The target is the DNA translocase FtsK from Streptococcus, possibly just one domain of it. The site is a mostly helical surface near the end of the chain, where acidic side chains lie among aromatic and aliphatic ones.

Target sequence: METNPFTLGFGKTPHTFISRTSEIQNVIEDFNSDLPASQSYLITGVRGSGKTVTMTAIANSLKEEGEWIIINLNPNRPLLETLVAKIYDQPDLQPLFIKAKFNLSLFGLGASFEKVAPVSDIEVALEKMLNQVKEIGKKVLVTIDEVTKSENIKIFTSSFQLLIREDLPIFLLMTGLYENIHELQNDSTLTFLYRAPRINLEPLDMVSIKNRYKEIFKIPASKAKRMAELTNGYSFAFQTLGYLCWKNREFLEDETALLPAYDDYLQSYVYQKLWTELSPQDRKVLSILSDEKLTKVKELREQLGFSSSMMSVYRDRLKRKGLIDVSSYGYVSLTLPRLNRYILDYEEL

The starting design is a 90-residue minibinder: SRKDKVISAIMRFKRFIGDEESKELLKRVAKKIQDVEFDDEEKKEELLRLMAEAEEAFEEFMEAYKRGEDTDEAEEEALKRFREILKALE

The two are predicted to dock like this:
């Protein structure tokens, strides 16, 4: 049986994905430049927008060039210690460290990620290792997925800034939700990150989604267009809808049978968690809105009992979260596909 | 909790049910479970067993549905299990 070309797991490179070619290529070109404009990029977007996929695509492309060492770090663990250990354990670099008589024990560092050492000792170890990497013409890319403003991130980015000042070949990609990246960049103690370029992931090109479905399923353009419309350009929705239609080909012909399964997956993988992250007032605002119809801001404000200034605060807040569309003057709608269906089902209890 | 899981399963299952009588049955079961109080240890154990069996029947229905298999028997079995919970609560 053929492998499903669609992927439901976040954090994996899917078999089928719609490339954000311009965004990916710009980062790759900059990182490969002799004088990069930045050694770090921040990737933002709503949950399921393809942040991890985009970061992974950049990392894989660079890895395939043969001169890049990719180090993936978990933001919930000690970042500097893990980075040191992972660079030290690189098979391509082990001969260099042996020849240089470099050993982590000289810095009070073992093979254990649980050992605590002074940050200054870790920075010296990194500096020496990265100088060896530089001498053989290689570069290190560090990736960190789902960042928040945390002590681990503060310590790491402070050390990272020192390393790049030393002209060391270390580069950084981080992903995070809009609000988390906003908080991180606006922290006055993290001035380096304020200037880091940001890639804001917008919905995918609908024509590209349609063409990919047509190619995979061998269906008429009108059917592929309808499938694309059901995704509203969101990567998680593209993967979910495609996965279901591949697993059960009758779904291609029976949308009524498809939608309950589609809604169930969207809830389980995205909307349930999204909903728990929202305040009660955020939920109240979204419950009035529709992803199929525009809602007049005046009517929304009146139903909520909001002043004009309060309405503006919540519009800005929800827009920054990527949950509402305000592009039509005086109107508001939901951005995410079938979100109103999830809200109605949730409220039925 | 077991209550929360069964209520979630009921509301998910309802999306797949076309028959209005069965949908109403499922709503009633969810409401009764939401309000239940355990005042008898033997009664509590029996109800928890029925809830686990209903969850299992629902998951078997979901797997068959997602694979495009015939779901008629699995649907009937899941509805039967939820009906047994309702009977136990009345």
């Amino acid at each position: 049986m053929e492998t499903n070309p669609f992927t439901l797991g976040f954090g994996k490179t899917p078999h089928t994905f719609i490339s954000r070619t311009s965004e990916i290529q710009n980062v790759i070109e900059d990182f490969n430049s002799d004088l990069p404009a930045s050694q770090s990029y921040l990737i933002t977007g709503v949950r399921g927008s393809g942040k991890t996929v985009t970061m992974t695509a950049i990392a894989n492309s660079l890895k395939e060039e043969g001169e890049w060492i990719i180090i993936n770090l978990n933001p919930n663990r000690p970042l500097l210690e893990t980075l040191v250990a992972k660079i030290y354990d690189q098979p391509d670099l082990q001969p260099l460290f042996i020849k240089a008589k470099f050993n982590l024990s000289l810095f009070g560092l073992g093979a254990s990620f649980e050992k605590v050492a002074p940050v200054s000792d870790i920075e010296v170890a990194l500096e020496k290792m990265l100088n060896q990497v530089k001498e053989i013409g290689k570069k290190v890319l560090v990736t960190i997925d789902e960042v928040t403003k945390s002590e681990n991130i503060k310590i790491f980015t402070s050390s990272f800034q020192l390393l790049i000042r030393e002209d060391l070949p270390i580069f950084l990609l981080m992903t995070g939700l809009y609000e988390n990246i906003h908080e991180l960049q606006n922290d006055s103690t993290l001035t380096f990150l304020y200037r880091a370029p940001r890639i804001n992931l917008e919905p995918l090109d609908m024509v590209s989604i349609k063409n990919r479905y047509k190619e995979i399923f061998k269906i008429p353009a009108s059917k592929a267009k309808r499938m694309a419309e059901l995704t509203n350009g969101y990567s998680f929705a593209f993967q979910t809808l495609g996965y279901l239609c591949w697993k059960n080909r009758e779904f291609l012909e029976d949308e009524t049978a498809l939608l309950p399964a589609y809604d169930d997956y969207l809830q389980s993988y995205v909307y349930q968690k999204l909903w728990t992250e929202l305040s009660p007032q955020d939920r109240k605002v979204l419950s009035i809105l529709s992803d199929e119809k525009l809602t007049k801001v005046k009517e929304l404000r009146e139903q909520l009992g909001f002043s004009s200034s309060m309405m503006s605060v919540y519009r800005d807040r929800l827009k920054r979260k990527g949950l509402i569309d305000v592009s039509s003057y005086g109107y508001v709608s939901l951005t995410l596909p079938r979100l109103n269906r999830y809200i109605l089902d949730y409220e039925e209890l | 909790s077991r209550k929360d899981k069964v209520i979630s399963a009921i509301m998910r299952f309802k999306r797949f049910i076309g028959d209005e009588e069965s949908k109403e049955l499922l709503k009633r079961v969810a409401k009764k479970i939401q309000d239940v109080e355990f005042d008898d240890e033997e009664k509590k154990e029996e109800l928890l067993r029925l809830m686990a069996e209903a969850e299992e029947a629902f998951e078997e229905f979901m797997e068959a549905y997602k694979r495009g298999e015939d779901t008629d028997e699995a649907e009937e079995e899941a509805l039967k299990r939820f009906r047994e919970i309702l009977k136990a609560l009345e």

Binding has not been measured, and every structure and outcome here is a computed prediction. All changes are made in the binder, and residues numbered above 90 belong to the target.

In round 1, phenylalanine in place of Tyr65 appears in the model to leave the binder worse at binding the target. From helix 3, the tyrosine rests against the target's Phe251 and Ala261 and hydrogen bonds to the backbone of Ala257. Phenylalanine keeps the ring but lacks the hydroxyl, which suggests that this bond matters. The variant cannot be placed reliably on the target, so its contacts are unknown.

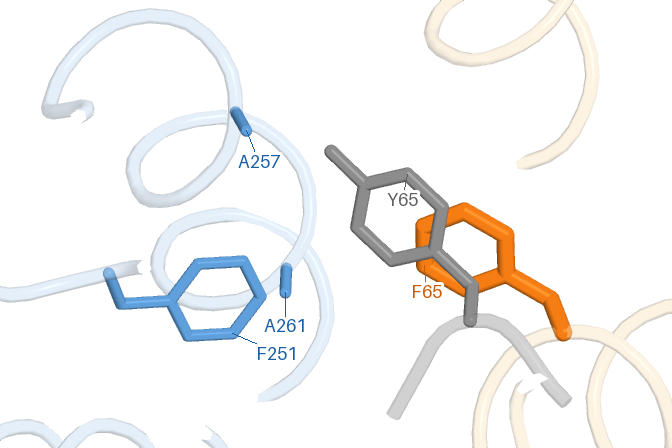
Phenylalanine (orange) in place of Tyr65 (gray), with the target's Phe251, Ala257 and Ala261 in blue. Each close-up shows one of several predicted models, with close polar atoms joined by dashes; some don't hold up in repeat predictions, and the text doesn't count them.

The round 2 variant, with glycine in place of Arg67 and asparagine in place of Gly68, is built from the starting design and is predicted to be the weaker binder. Where helix 3 gives way to a loop, Arg67 grazes the target's Lys247 and Asn248, and Gly68 grazes Asn248. Such faint contacts explain little, and the variant's placement is uncertain. Moving a flexible glycine may disturb the end of the helix.

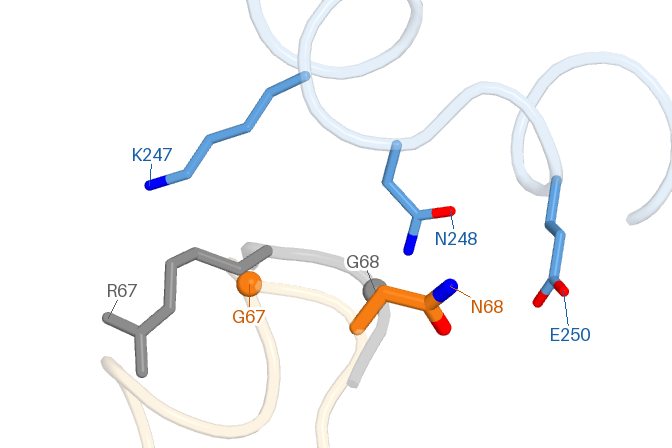
Glycine in place of Arg67 and asparagine in place of Gly68, with the target's Lys247, Asn248 and Glu250.

In round 3, methionine in place of Ile7 and glycine in place of Arg15 make the design bind worse in the prediction. On helix 1, Ile7 touches the target's Leu349, while Arg15 lies against Asp263, forms salt bridges with Asp264 and Asp345, and hydrogen bonds to Gln267. No dependable complex emerges for the variant. Removing a positive charge from this acidic patch is a plausible cause, although neither change is tested alone.

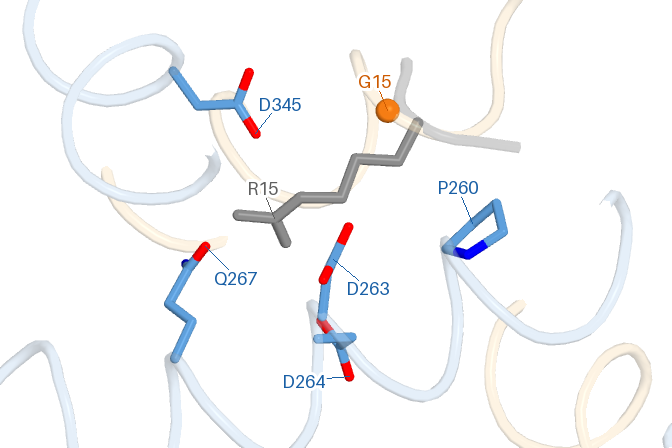
Glycine in place of Arg15, with the target's Asp263, Asp264, Gln267 and Asp345.

Round 4 evaluates tyrosine in place of Arg12, and the result is modelled as a looser binder than the starting design. Arg12, on helix 1, forms a salt bridge with the target's Asp264. A neutral ring cannot supply that charge pairing, which may be why the model finds no clear position for the variant.

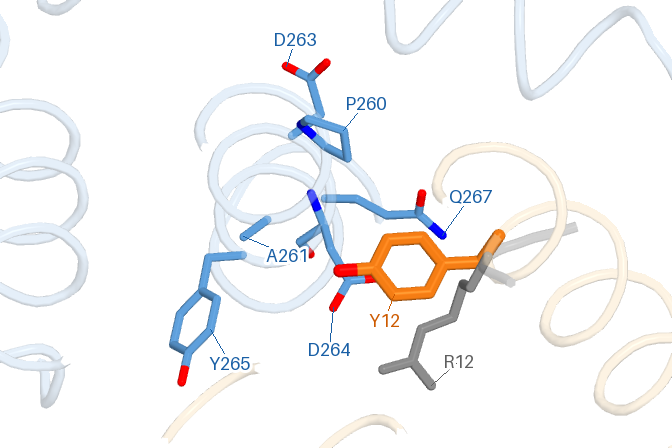
Tyrosine in place of Arg12, laid onto the earlier design's pose, with the target's Asp264 and its neighbours.

With phenylalanine in place of Met11 and tyrosine in place of Arg67, round 5 gives a weaker predicted hit than the starting design. Met11, on helix 1, lies against the target's Glu348 and Leu349, whereas Arg67 only skims Lys247 and Asn248. A rigid ring may fit poorly where methionine can bend, but the new contacts are unresolved and either change could be responsible.

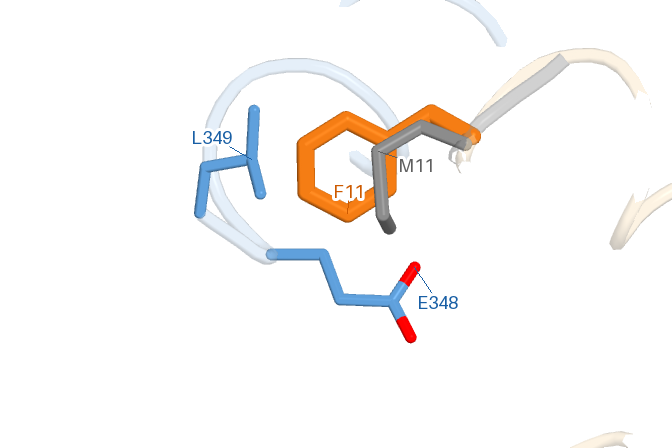
Phenylalanine in place of Met11, laid onto the earlier design's pose, with the target's Glu348 and Leu349.

In round 6, histidine in place of Gly68 appears to worsen modelled binding. The glycine only brushes the target's Asn248, and the variant has no trustworthy placement. Glycine allows backbone angles that other residues find costly, so the loop may need it. That would also fit round 2.

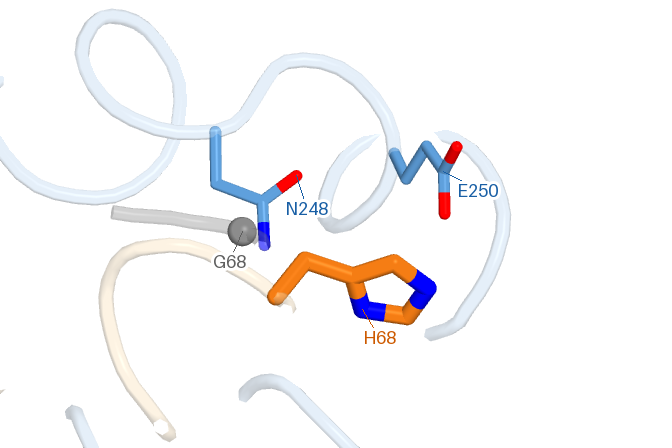
Histidine in place of Gly68, with the target's Asn248 and Glu250.

The round 7 variant, again built from the starting design, has valine in place of Ile7 and isoleucine in place of Arg12, and is expected to bind more weakly. Valine has less reach toward the target's Leu349, and isoleucine cannot form a salt bridge with Asp264. The new arrangement is uncertain and the changes are not separated, but the result agrees with round 4 in suggesting that position 12 needs its charge.

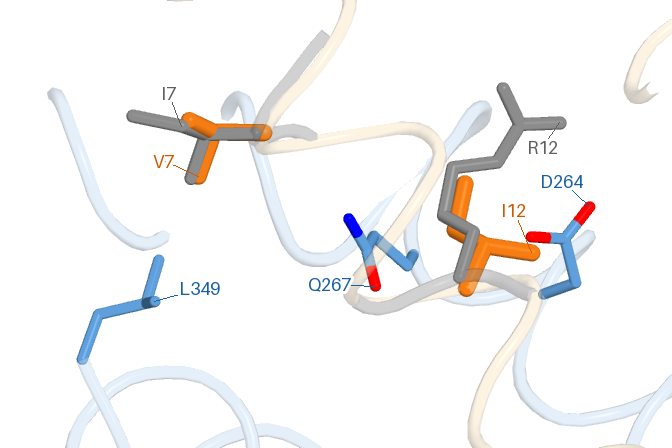
Valine in place of Ile7 and isoleucine in place of Arg12, laid onto the earlier design's pose, with the target's Asp264, Gln267 and Leu349.

In round 8, leucine in place of Lys5 and arginine in place of Gln34 make the design bind better in the prediction. Position 5, on helix 1, has no lasting contact with the target before or after. Gln34, on helix 2, has none either, but the longer arginine hydrogen bonds to the backbone of the target's Leu349. Met11 also gains contact with Gln267, and Lys14 with Leu349. The new bond is the more visible explanation, though leucine could contribute indirectly. Both changes are carried forward.

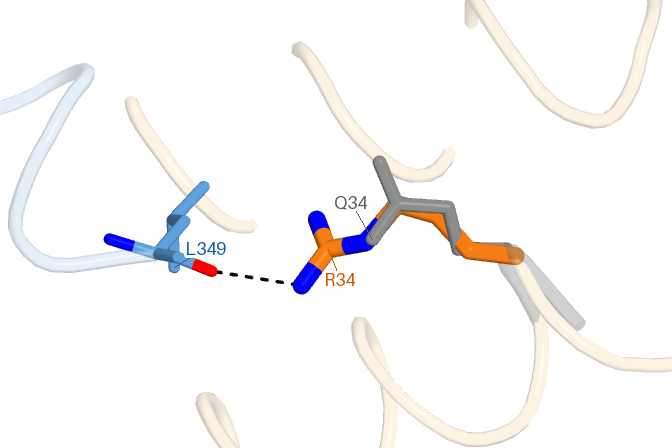
Arginine in place of Gln34, with the target's Leu349 and the old binder laid onto the new pose.

With threonine in place of Met11 and arginine in place of Met62, round 9 yields a binder computed to be far looser than the best design so far. Met11 by now nestles among the target's Gln267, Tyr342, Asp345, Tyr346 and Leu349, while Met62, on helix 3, touches Asp264. Short, polar threonine probably fills the methionine's space poorly. The variant cannot be positioned with confidence, however, and the arginine may share the blame.

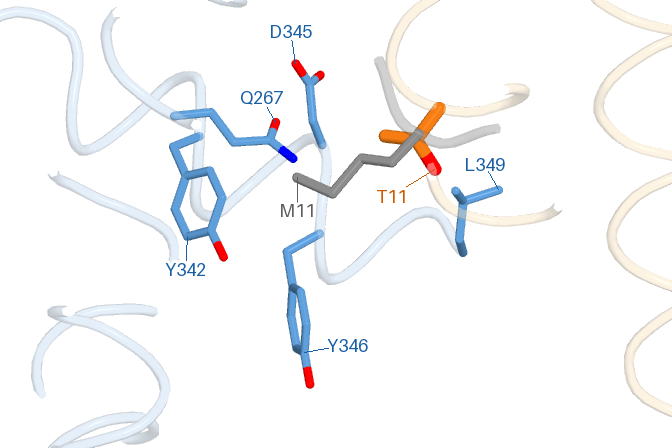
Threonine in place of Met11, with the target's Gln267, Tyr342, Asp345, Tyr346 and Leu349.

The round 10 binder, with glutamate in place of Ser8 and alanine in place of Gly68, is a far weaker predicted hit than the best design so far. Ser8, on helix 1, hydrogen bonds to the target's Gln272, and Gly68 still just reaches Asn248. Glutamate brings bulk and negative charge toward an acidic site, while alanine again removes the loop's glycine. Either could hurt, and there is no reliable complex to inspect.

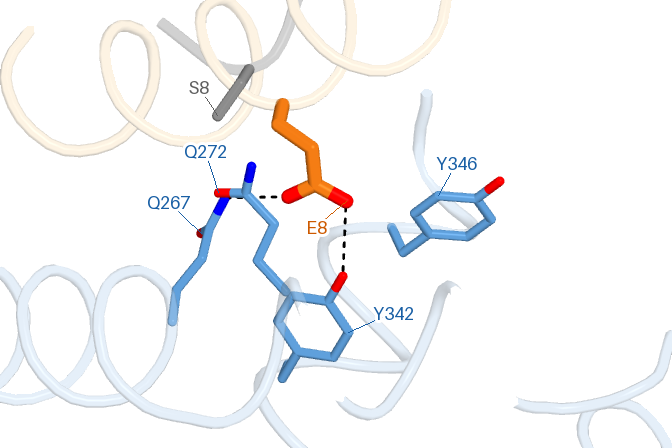
Glutamate in place of Ser8, with the target's Gln267, Gln272, Tyr342 and Tyr346.

In round 11, valine in place of Lys66 appears in the model to leave the binder far better at binding the target. This helix 3 lysine pairs with Asp264 in the starting design, but in the round 8 design it lies against the target's Lys247 and Tyr265, hydrogen bonding to the latter. Valine gives up that bond, keeps both neighbours and adds Leu244, while its backbone hydrogen bonds to Asn248. Arg12 also gains a hydrogen bond to Ser268. A compact nonpolar side chain probably suits the leucine and tyrosine, and it avoids a positive charge beside Lys247. The valine is kept.

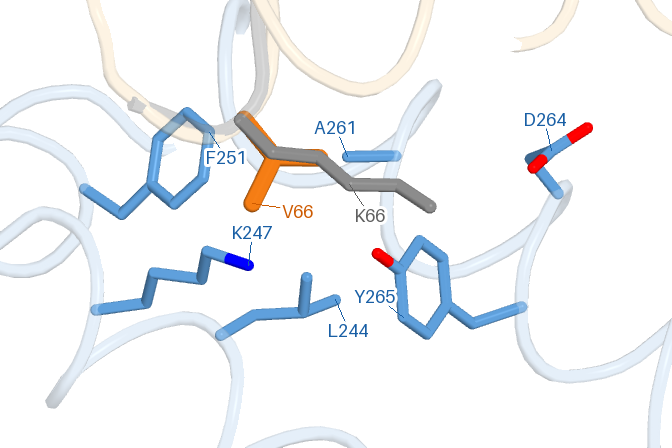
Valine in place of Lys66, with target residues including Leu244, Lys247 and Tyr265.

Built from that design, the round 12 variant has glutamate in place of Tyr65 and is predicted to be the weaker binder. The tyrosine's packing against the target's Phe251 and Ala261 and its hydrogen bond to Ala257 give way to glancing contacts with Asn248, Phe251 and Ala257. Arg15 loses its salt bridge with Asp264, and Val66 its backbone bond to Asn248. Together with round 1, this suggests that the position uses both ring and hydroxyl.

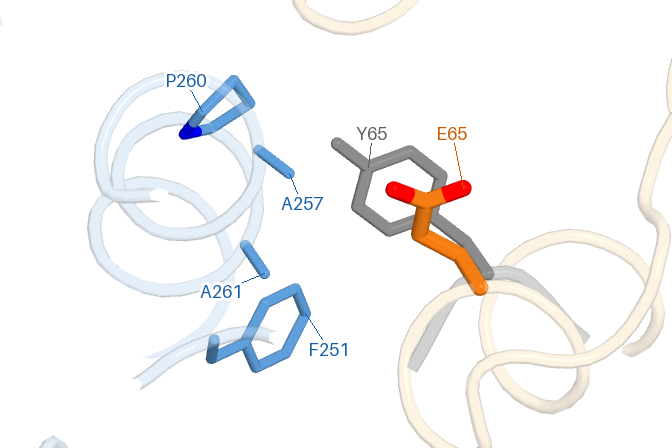
Glutamate in place of Tyr65, with the target's Phe251, Ala257, Pro260 and Ala261.

In round 13, arginine in place of Glu45 and lysine in place of Met62 improve predicted binding over the best design so far. Both sit on helix 3, but position 45 makes no consistent target contact in either form. Where Met62 simply touches the target's Asp264, lysine forms a salt bridge with it and also reaches Tyr265, while Arg15 loses its own bridge to Asp264. Both changes make the binder more positive, which may suit the acidic site, and both are carried forward. The result also hints that positive charge at position 62 is not itself the problem in round 9.

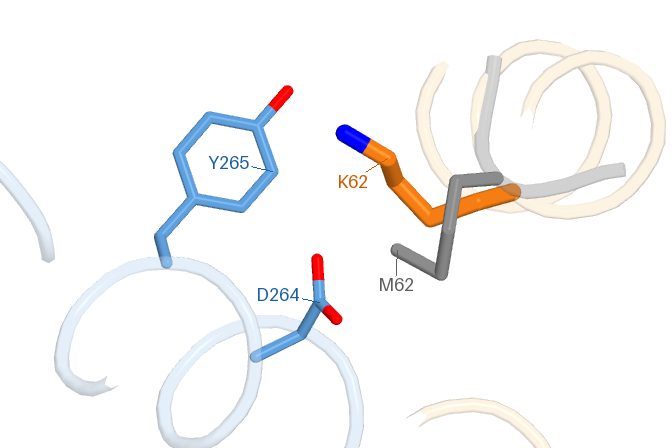
Lysine in place of Met62, with the target's Asp264 and Tyr265.

Round 14 evaluates histidine in place of Phe58, giving a binder modelled as about as tight as the best design so far. On helix 3, a marginal contact with the target's Asp264 becomes a hydrogen bond. Arg15 gains a salt bridge with Asp263 but comes close to the like charge of Arg338. Ser8 loses its hydrogen bond to Gln267, Met11 loses contact with that residue, and Arg12 trades its bond to Ser268 for simple packing. Gains and losses seem to cancel, and the change is not kept.

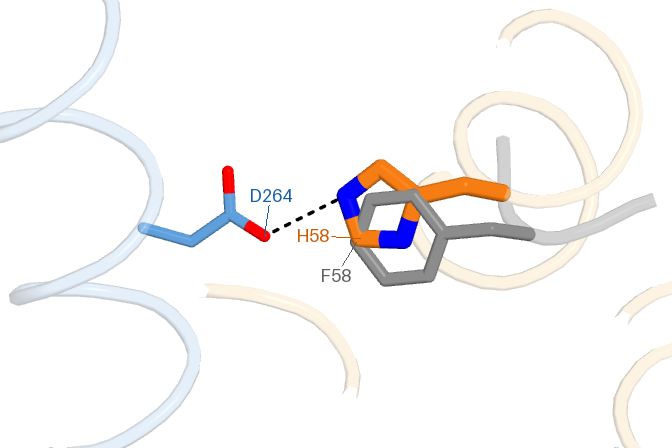
Histidine in place of Phe58, with the target's Asp264.

With isoleucine in place of Met11 and histidine in place of Phe58, round 15 gives a weaker predicted hit than the best design so far. Isoleucine keeps contact with the target's Asp345 and Tyr346 and adds Leu349, but misses Gln267 and Tyr342. His58 only skims Asp264, as phenylalanine does, and Arg34 gains packing against Leu349. Since histidine alone makes little difference, the shorter, branched isoleucine is the likelier cause. Neither change is kept.

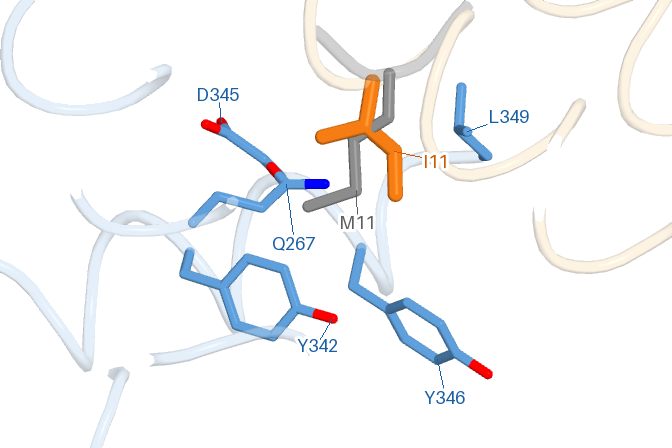
Isoleucine in place of Met11, with the target's Gln267, Tyr342, Asp345, Tyr346 and Leu349.

The best design overall comes from round 13 and carries Leu5, Arg34, Arg45, Lys62 and Val66. It is predicted to bind far better than the starting design, and its interface is modelled with confidence.

Final sequence: SRKDLVISAIMRFKRFIGDEESKELLKRVAKKIRDVEFDDEEKKRELLRLMAEAEEAFEEFKEAYVRGEDTDEAEEEALKRFREILKALE

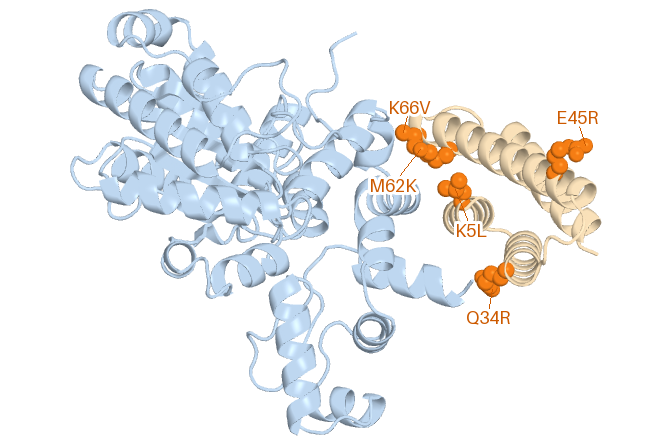
The whole final complex, with the target in pale blue, the binder in pale orange and the side chains that differ from the start as orange spheres.

The predictions favor a binder that meets this target's acidic residues with long, positive side chains: Arg12 and Lys62 at Asp264, Arg15 at Asp345, and Lys14 at Glu348. Hydrogen bonds accompany these, from the small Ser8 to the target's Gln267 and Gln272, and from Arg34 to the backbone of Leu349. Among these positions only 12 is tested alone, so the case for the others rests on contacts and paired changes.

The predictions also favor closely fitted packing. Position 66 does best with compact, nonpolar valine against the target's Leu244, Lys247 and Tyr265, the clearest single gain. Position 65 prefers tyrosine, with a ring for Phe251 and a hydroxyl for the Ala257 backbone. Position 11 appears to need methionine's flexible reach toward Tyr342 and Tyr346, and the untested Phe16 covers Pro260 and Ala261. The modelled results argue against lysine at 66, an uncharged residue at 12, and replacing Tyr65 or the loop's Gly68. Less directly, they argue against losing Arg15, placing an acid at 8, or putting a branched or aromatic side chain at 11.